# Fitting a nanobody to the helices of a sigma factor

How does a binder cover an oily surface without stranding the polar groups scattered across it? That is the problem at this site on a sigma-70 family RNA polymerase sigma factor from Chitinophaga sancti. Its helices and loops mix hydrocarbon side chains, which gain from leaving water, with polar and charged groups, which need new partners once buried.

The target sequence: MQEYEDALPPPLEASEQSKFISRAISELPPSEAIAITLYYMNENSVREISKITGLSMANVKIQLYRARKKLETKLAGLL

The starting binder, a 120-residue nanobody: QVQLQESGGGLVQAGGSLRLSCAASGSISRFLTVGWYRQAPGKEREQVAGISIFGGIKYADSVKGRFTISRDNDTVYLQMNSLKPEDTAVYYCAAVVREGSDIEDAKTYWGQGTQVTVSS

Co-folded model of the target and the binder:
């Protein structure tokens, strides 16, 4: 039986996909980039991000929402 | 170490529907992307659909309007509607997973595959 890793890989390798995501995050406005990094990469809660950044919890949610919307668009071609 | 397990494949008549699931042996919070791929006998493996950690979605032209990829906290799904005989293939999920604190330390993991057979 063939191992699954012997099959033809996807168009982009894992390192290329991760670099694409990293670049997309770096192109966000600073507050959005910080919020998205703390939330998704460091797995901080909204409350923890609020304490770290000094932004209100409501503002953190806004930054995350804006960041996600922009990243959805930027990463549509990733894959 | 990540293990992926596909389920939901089987035999279905043309025009029918199937829902594939890809479950991970751990939290999918480090999954940067997840894709569904398929390989029919004698053909190259092709990407069918993909979803990023931020919700961006891509479909192959051959399945647009018929297939829908989605994810919840633990599982990635592929809803396949209006199935055609040419959709017959082994379907695999694959994930690009962040292995450490550095996003650039990512690796690809593949599932075992699940057979989908569409009869006319």
């Amino acid at each position: 039986m063939q191992e699954y890793e012997d099959a033809l890989p996807p168009p982009l390798e894992a390192s290329e996909q991760s670099k694409f995501i990293s670049r997309a995050i770096s192109e966000l406005p600073p507050s959005e980039a910080i919020a998205i990094t703390l939330y998704y990469m460091n797995e901080n809660s909204v409350r923890e991000i609020s304490k770290i950044t000094g932004l209100s919890m409501a503002n953190v949610k806004i930054q995350l929402y804006r960041a996600r919307k922009k990243l959805e668009t930027k990463l549509a071609g990733l894959l | 170490q990540v293990q992926l397990q596909e389920s939901g494949g089987g035999l279905v008549q043309a025009g029918g529907s199937l829902r594939l699931s890809c479950a991970a042996s751990g939290s999918i919070s480090r999954f940067l992307t997840v894709g569904w791929y398929r390989q029919a006998p004698g053909k190259e493996r092709e990407q069918v659909a993909g979803i990023s950690i931020f919700g961006g979605i891509k479909y192959a032209d051959s399945v647009k309007g018929r297939f829908t990829i989605s994810r919840d906290n633990d599982t990635v799904y592929l809803q396949m509607n209006s199935l055609k005989p040419e959709d017959t293939a082994v379907y695999y999920c694959a994930a690009v997973v962040r292995e450490g604190s550095d996003i650039e330390d990512a690796k690809t993991y593949w599932g075992q595959g699940t057979q989908v057979t569409v009869s006319s």

Every structure and binding outcome here comes from computation, and none from measurement. Residues are numbered sequentially along each chain, without an antibody numbering scheme, and CDR1 to CDR3 are the binder's three variable loops. Each mutant is made from, and compared with, the best design so far, called the parent. The first parent has no reliably modelled position on the target.

## CDR1 and CDR2

What is the expected effect of L32F, in CDR1? It is expected to diminish binding. An aromatic ring offers more surface than leucine, but neither design docks convincingly, so no contact explains the loss. The change is dropped.

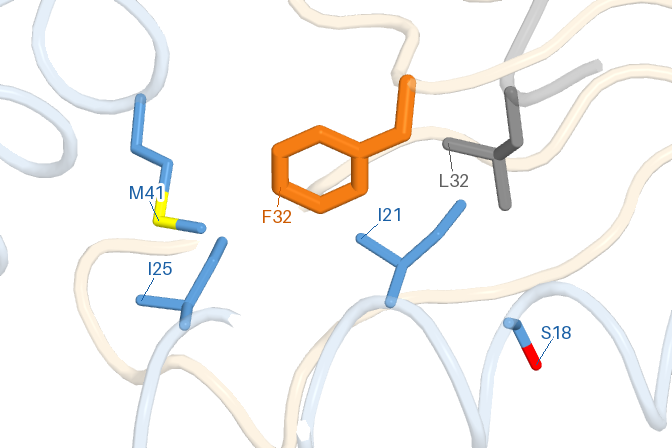
L32F beside target Ser18, Ile21, Ile25 and Met41, with the old side chain gray, the new one orange and the target's residues blue. Dashes in these pictures mark polar contacts in a single prediction; the description keeps to bonds found in a majority of the models.

Is T33L, next door, an upgrade over the parent? No, it is a predicted downgrade. Leucine gives up threonine's hydroxyl for more hydrocarbon, but with the placement still uncertain, we cannot say which difference matters.

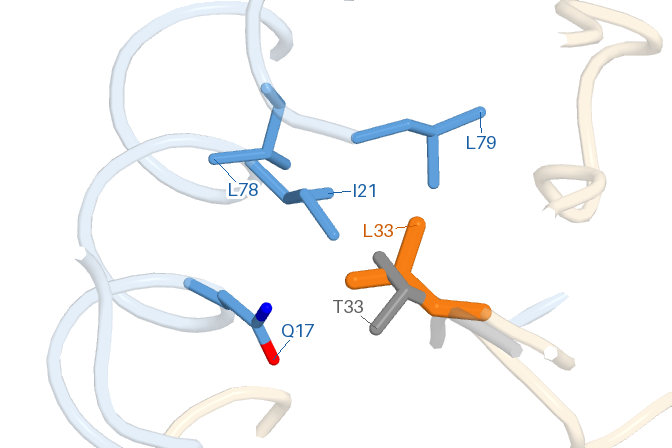
T33L with target Gln17, Ile21, Leu78 and Leu79.

Should G55V, in CDR2, be considered a downgrade? Yes, binding is predicted to weaken. Glycine permits backbone turns that valine resists, so loop strain is one possibility, though again there is no trustworthy complex to inspect.

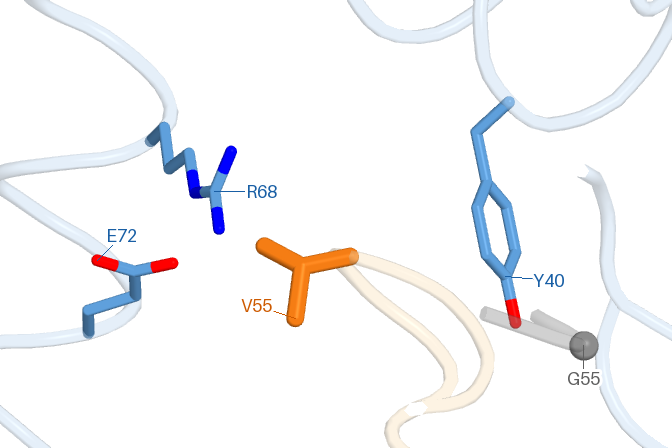
G55V near target Tyr40, Arg68 and Glu72, with the old binder laid onto the new pose.

## The base of CDR3 and the CDR2 face

What should we expect from A94R, at the base of CDR3? It is expected to enhance binding. Where the alanine design has no settled position, this mutant docks with Arg94 against target Pro11. Arginine's long hydrocarbon stem can lie along a proline ring, and that reach probably helps locate the binder. This mutant becomes the parent.

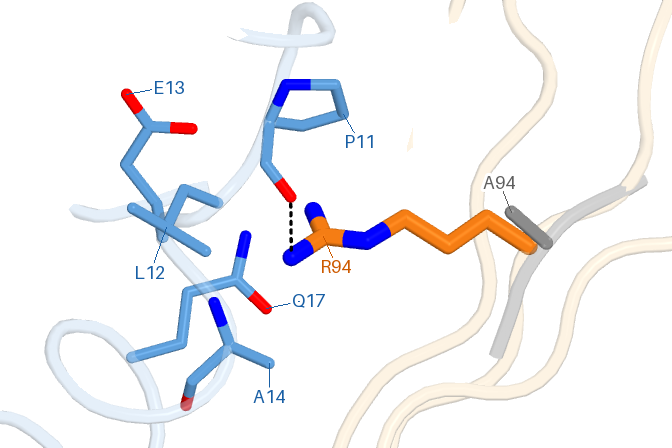
A94R with target Pro11, Leu12, Glu13, Ala14 and Gln17.

Is I53M, in CDR2, an upgrade? Yes, and a large one in the prediction. Ile53 rests on target Tyr40, while methionine reaches both Tyr40 and Ile21, probably because its unbranched chain extends farther across the oily surface.

Elsewhere, binder Leu32 meets target Gln17, binder Thr33 meets target Leu78, and the backbone of binder Ile103 hydrogen-bonds to target Ser18. Binder Arg98 loses its hydrogen bond to the backbone of target Met41, but the whole face seems better seated. Met53 is carried forward.

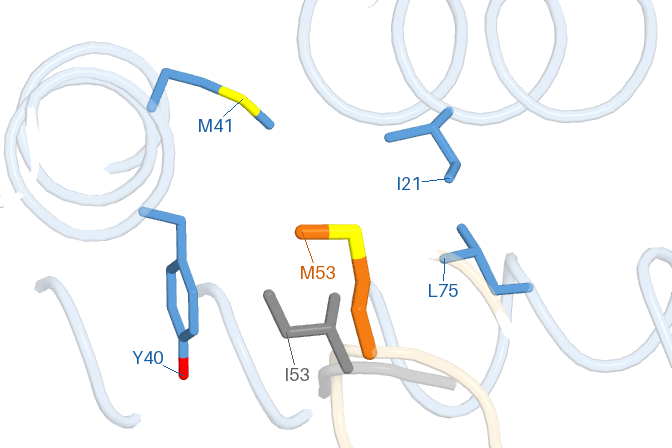
I53M among target Ile21, Tyr40, Met41 and Leu75.

Would G50I+E104R, in CDR2 and CDR3, count as a downgrade? Yes, a large predicted one. Gly50 grazes target Leu79, yet the bigger isoleucine finds no lasting contact. Position 104 only brushes target Ser18 with either charge.

Binder Leu32 slides from target Gln17 to Ser18, and binder Thr33 leaves target Leu78. Binder Met53 and Phe54 gain contacts with target Met41 and Ile21, respectively. The isoleucine may be nudging the loops out of place, but the two changes cannot be separated here.

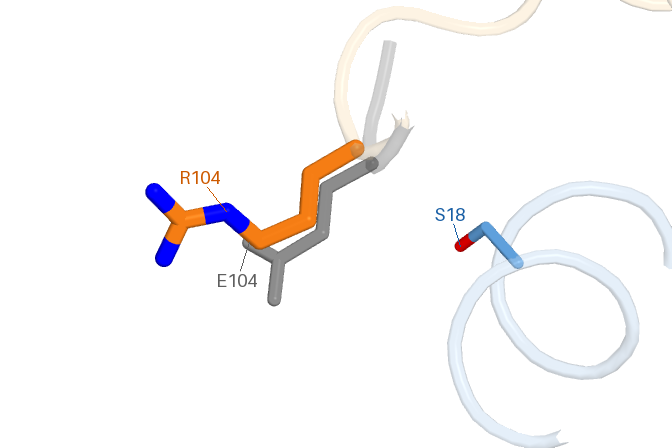
E104R beside target Ser18.

What is the expected effect of S52Y, in CDR2? It is expected to diminish binding sharply. Little Ser52 sits against target Leu75 and Leu79, whereas the tyrosine mutant has no dependable docking position. Leucines might seem to invite a ring, but this spot probably lacks the room.

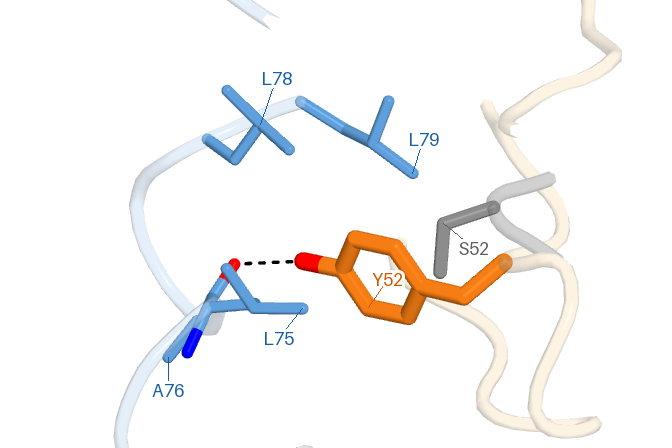
S52Y with target Leu75, Ala76, Leu78 and Leu79.

Is R94A+E104R, both in CDR3, an upgrade over the parent? No, it is predicted to be a steep downgrade. In this parent, Arg94 hydrogen-bonds to the backbone of target Leu12. Alanine's side chain cannot, and it ends up grazing target Leu79 as the binder shifts.

Arg104 now lies on target Ser18, Ile21 and Met41, and the binder's framework gains hydrogen bonds to the backbone at the target's far end. However, binder Leu32 loses target Gln17 and Ile21, and binder Thr33 loses its hydrogen bond to that glutamine. Removing the Arg94 anchor is a plausible cause, in line with the gain from A94R alone.

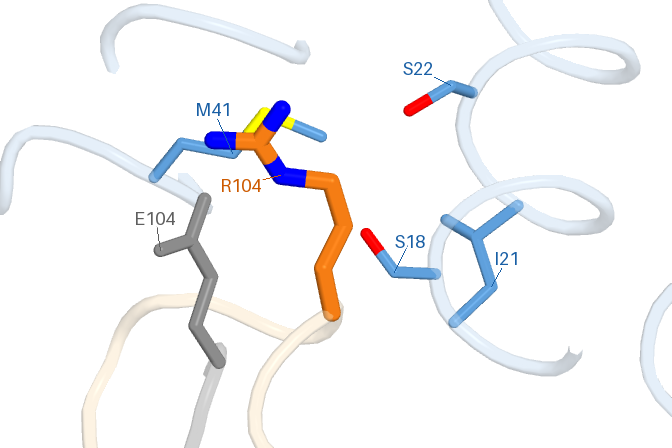
E104R with target Ser18, Ile21, Ser22 and Met41, the old binder laid onto the new pose.

## Around target Gln17, Ile21 and Leu75

Should G56I+V96I, in CDR2 and CDR3, be considered a downgrade? Yes, the model expects weaker binding. Gly56 skims target Glu72 and Leu79, while isoleucine presses on Leu71 and Glu72. Ile96 keeps valine's contacts with target Ala14 and Gln17.

Binder Phe54 gains target Ile21 and Ile25, but binder Leu32 again moves from target Gln17 to Ser18, and binder Lys58 loses its hydrogen bond to the backbone of target Leu79. Bulk at either position may buy packing at the expense of the overall fit.

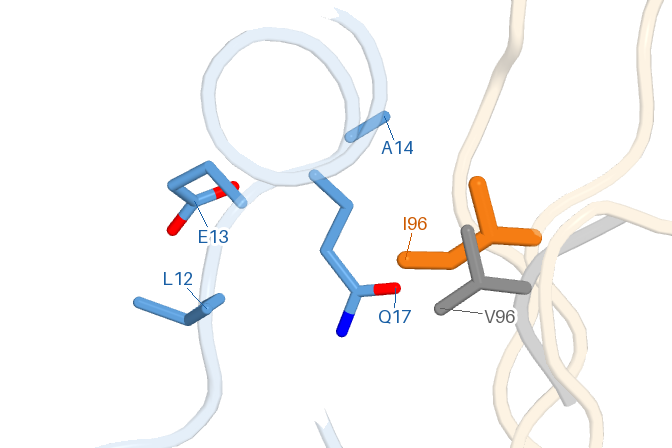
V96I with target Leu12, Glu13, Ala14 and Gln17.

What should L32Y+A106D, in CDR1 and CDR3, do to binding? It is expected to weaken it greatly. Leu32 lies on target Gln17 and Ile21, and Ala106 just reaches target Ala14 and Ser18. The mutant can no longer be placed with confidence. A hydroxyl or a carboxylate buried without a partner could be costly, and either change might be responsible.

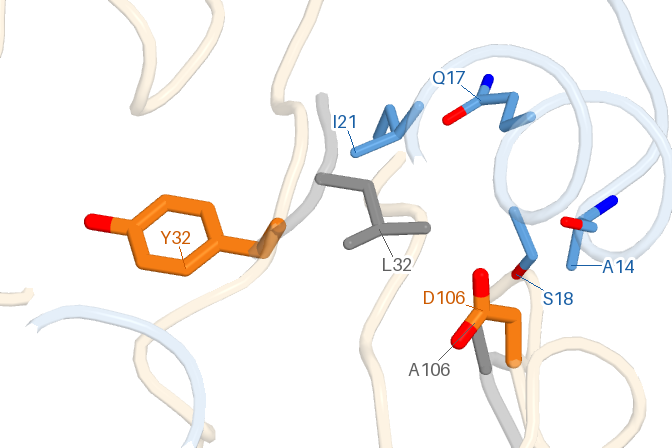
L32Y+A106D laid onto the earlier design's pose, with target Ala14, Gln17, Ser18 and Ile21.

Is V96M, in CDR3, an upgrade? No, it is a large predicted downgrade. Val96 nestles against target Ala14 and Gln17, and with methionine no reliable complex forms in the model. The length that helps at position 53 seems unwelcome this close to the helix, which also fits the weaker mutant containing Ile96.

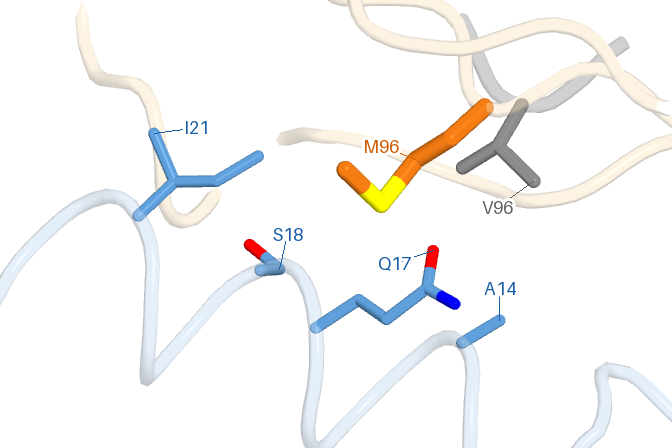
V96M with target Ala14, Gln17, Ser18 and Ile21.

Is S52T+E104R, in CDR2 and CDR3, a downgrade? No, it is a predicted upgrade. Threonine keeps serine's contacts with target Leu75 and Leu79, and its extra methyl may fill space too tight for tyrosine. Arg104, like the glutamate, only skims target Ser18. Binder Arg98 regains its hydrogen bond to the backbone of target Met41, while binder Leu32 loses target Gln17.

Neither change can claim the gain alone, but E104R, present in two much weaker mutants, is evidently tolerable in this company. Both changes enter the parent.

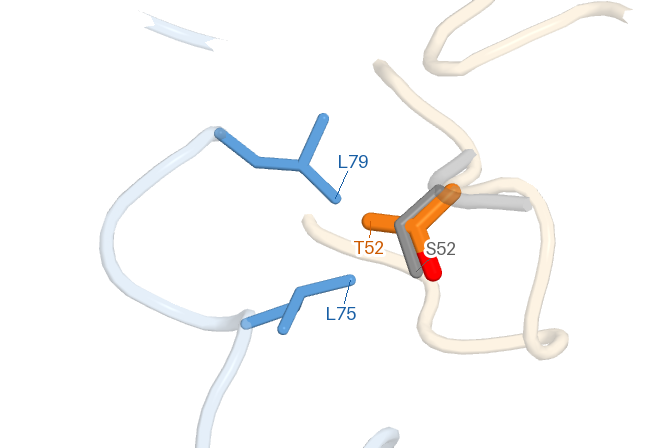
S52T against target Leu75 and Leu79.

What is the expected effect of M53P+R94A, in CDR2 and CDR3? A severe loss of binding is expected. Met53 covers target Ile21 and Tyr40, and Arg94 lies on target Pro11 while bonding to the backbone of Leu12. Proline and alanine lack that reach, and the docking becomes uncertain. Both positions have mattered individually, so both may contribute.

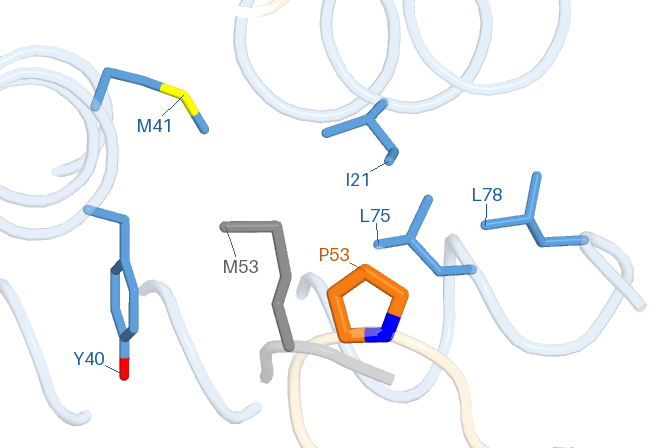
M53P among target Ile21, Tyr40, Met41, Leu75 and Leu78.

Is L32F+T108S, in CDR1 and CDR3, an upgrade over the parent? Yes, binding is predicted to improve. Leu32 rests only on target Ile21, whereas phenylalanine spans Gln17, Ser18 and Ile21. Thr108 grazes target Glu13 and Ala14, and serine only Ala14. Binder Met53 also gains target Leu75.

The broader ring is the more visible explanation, although T108S may contribute. L32F alone weakens the starting design in the model, so perhaps the ring pays only once the binder is seated. Both changes are kept.

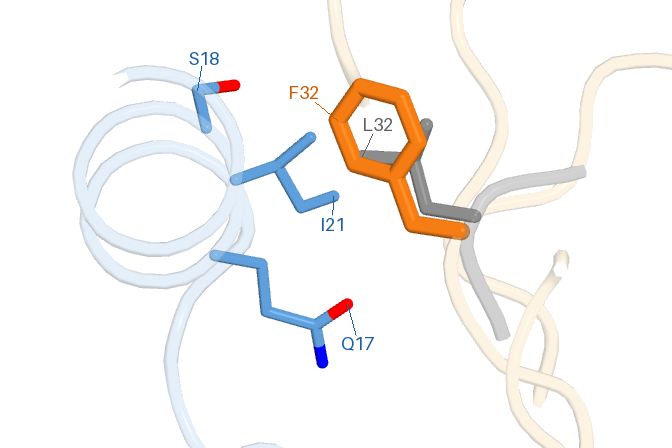
L32F against target Gln17, Ser18 and Ile21.

## CDR3 beside target Ser18 and Met41

Should I103P be considered a downgrade? Yes, a large one by prediction. Ile103 covers target Ile21 and Met41, and its backbone hydrogen-bonds to target Ser18. Proline retains only Met41. It has no backbone NH to donate and restricts the loop's shape, either of which could explain the missing bond. Binder Met53 also loses target Leu75, and a new contact between binder Arg30 and target Glu43 does not compensate.

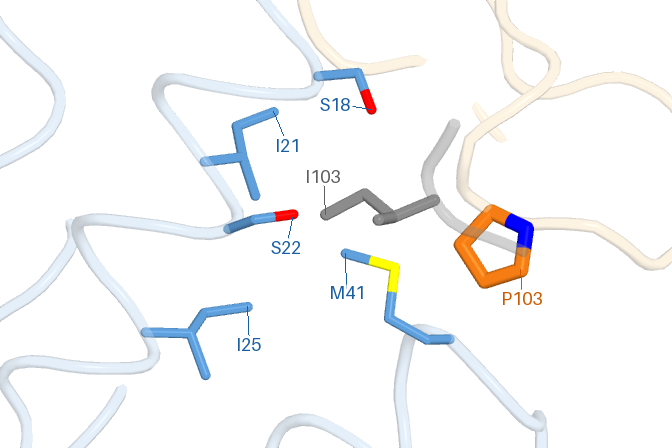
I103P with target Ser18, Ile21, Ser22, Ile25 and Met41.

What do we expect from S101T+K107S? Essentially no effect on binding is expected. Before and after, position 101 only brushes target Met41, and position 107 target Ala14. Both seem too peripheral for these changes to matter, and the parent stays.

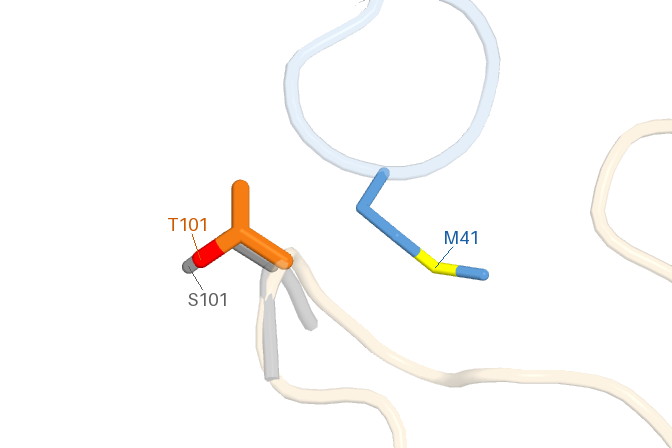
S101T beside target Met41.

Is R98L+R104M an upgrade? No, it is a large predicted downgrade. Arg98 rests on target Met41 and hydrogen-bonds to the backbone of both Tyr40 and Met41. Leucine keeps the packing but cannot make those bonds. Met104 sits more closely on target Ser18 than arginine does, and binder Arg30 touches target Glu43, while binder Met53 loses target Leu75. The missing hydrogen bonds are a likely cost, though neither change is tested alone.

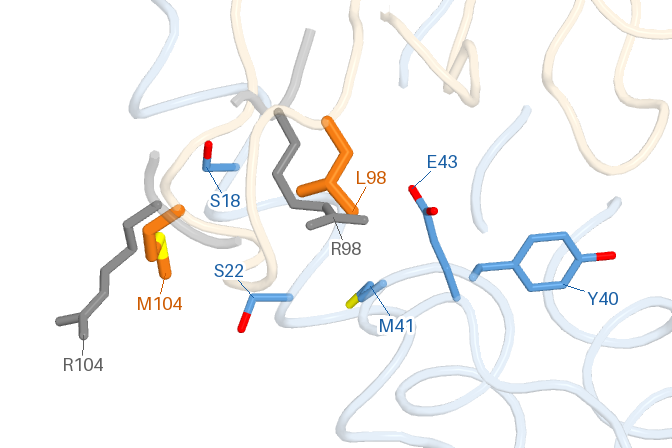
R98L+R104M with target Ser18, Ser22, Tyr40, Met41 and Glu43.

## The whole interface

The best design carries L32F+S52T+I53M+A94R+E104R+T108S. It is predicted to bind far better than the start, with a confidently modelled interface.

Its sequence: QVQLQESGGGLVQAGGSLRLSCAASGSISRFFTVGWYRQAPGKEREQVAGITMFGGIKYADSVKGRFTISRDNDTVYLQMNSLKPEDTAVYYCRAVVREGSDIRDAKSYWGQGTQVTVSS

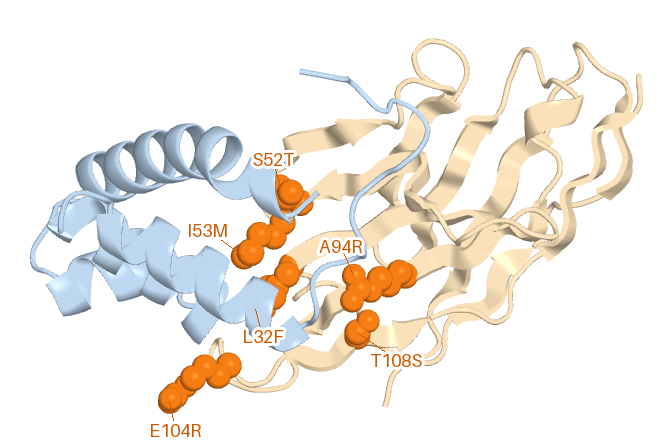
The final complex, with the target pale blue, the binder pale orange and the side chains that differ from the start as orange spheres.

So what does this target want? The predictions favor a hydrophobic center. In the final model, binder Phe32, Met53 and Ile103 converge on target Ile21, offering a ring, a flexible chain and a branched side chain. Binder Phe54, never varied, lies among target Ile36, Tyr40, Arg68, Leu71 and Leu75. Compact side chains suit the closer fits: binder Thr52 against target Leu75 and Leu79, and binder Val96 against target Ala14 and Gln17.

Around that center, the predictions favor long hydrogen-bond donors that reach the target's backbone, with binder Arg94 bonding to Leu12, Arg98 to Tyr40 and Met41, and Lys58 to Leu79. Binder Thr33 hydrogen-bonds to target Gln17, and binder Arg30 forms a salt bridge with target Glu43.

They argue against a large ring at binder position 52, a long chain at 96 and proline at 103. With less certainty, since these changes come in pairs or without a reliable structure, they also discourage filling in the CDR2 glycines, burying new polar groups at 32 or 106, and trading the backbone-binding arginines for plain hydrocarbon.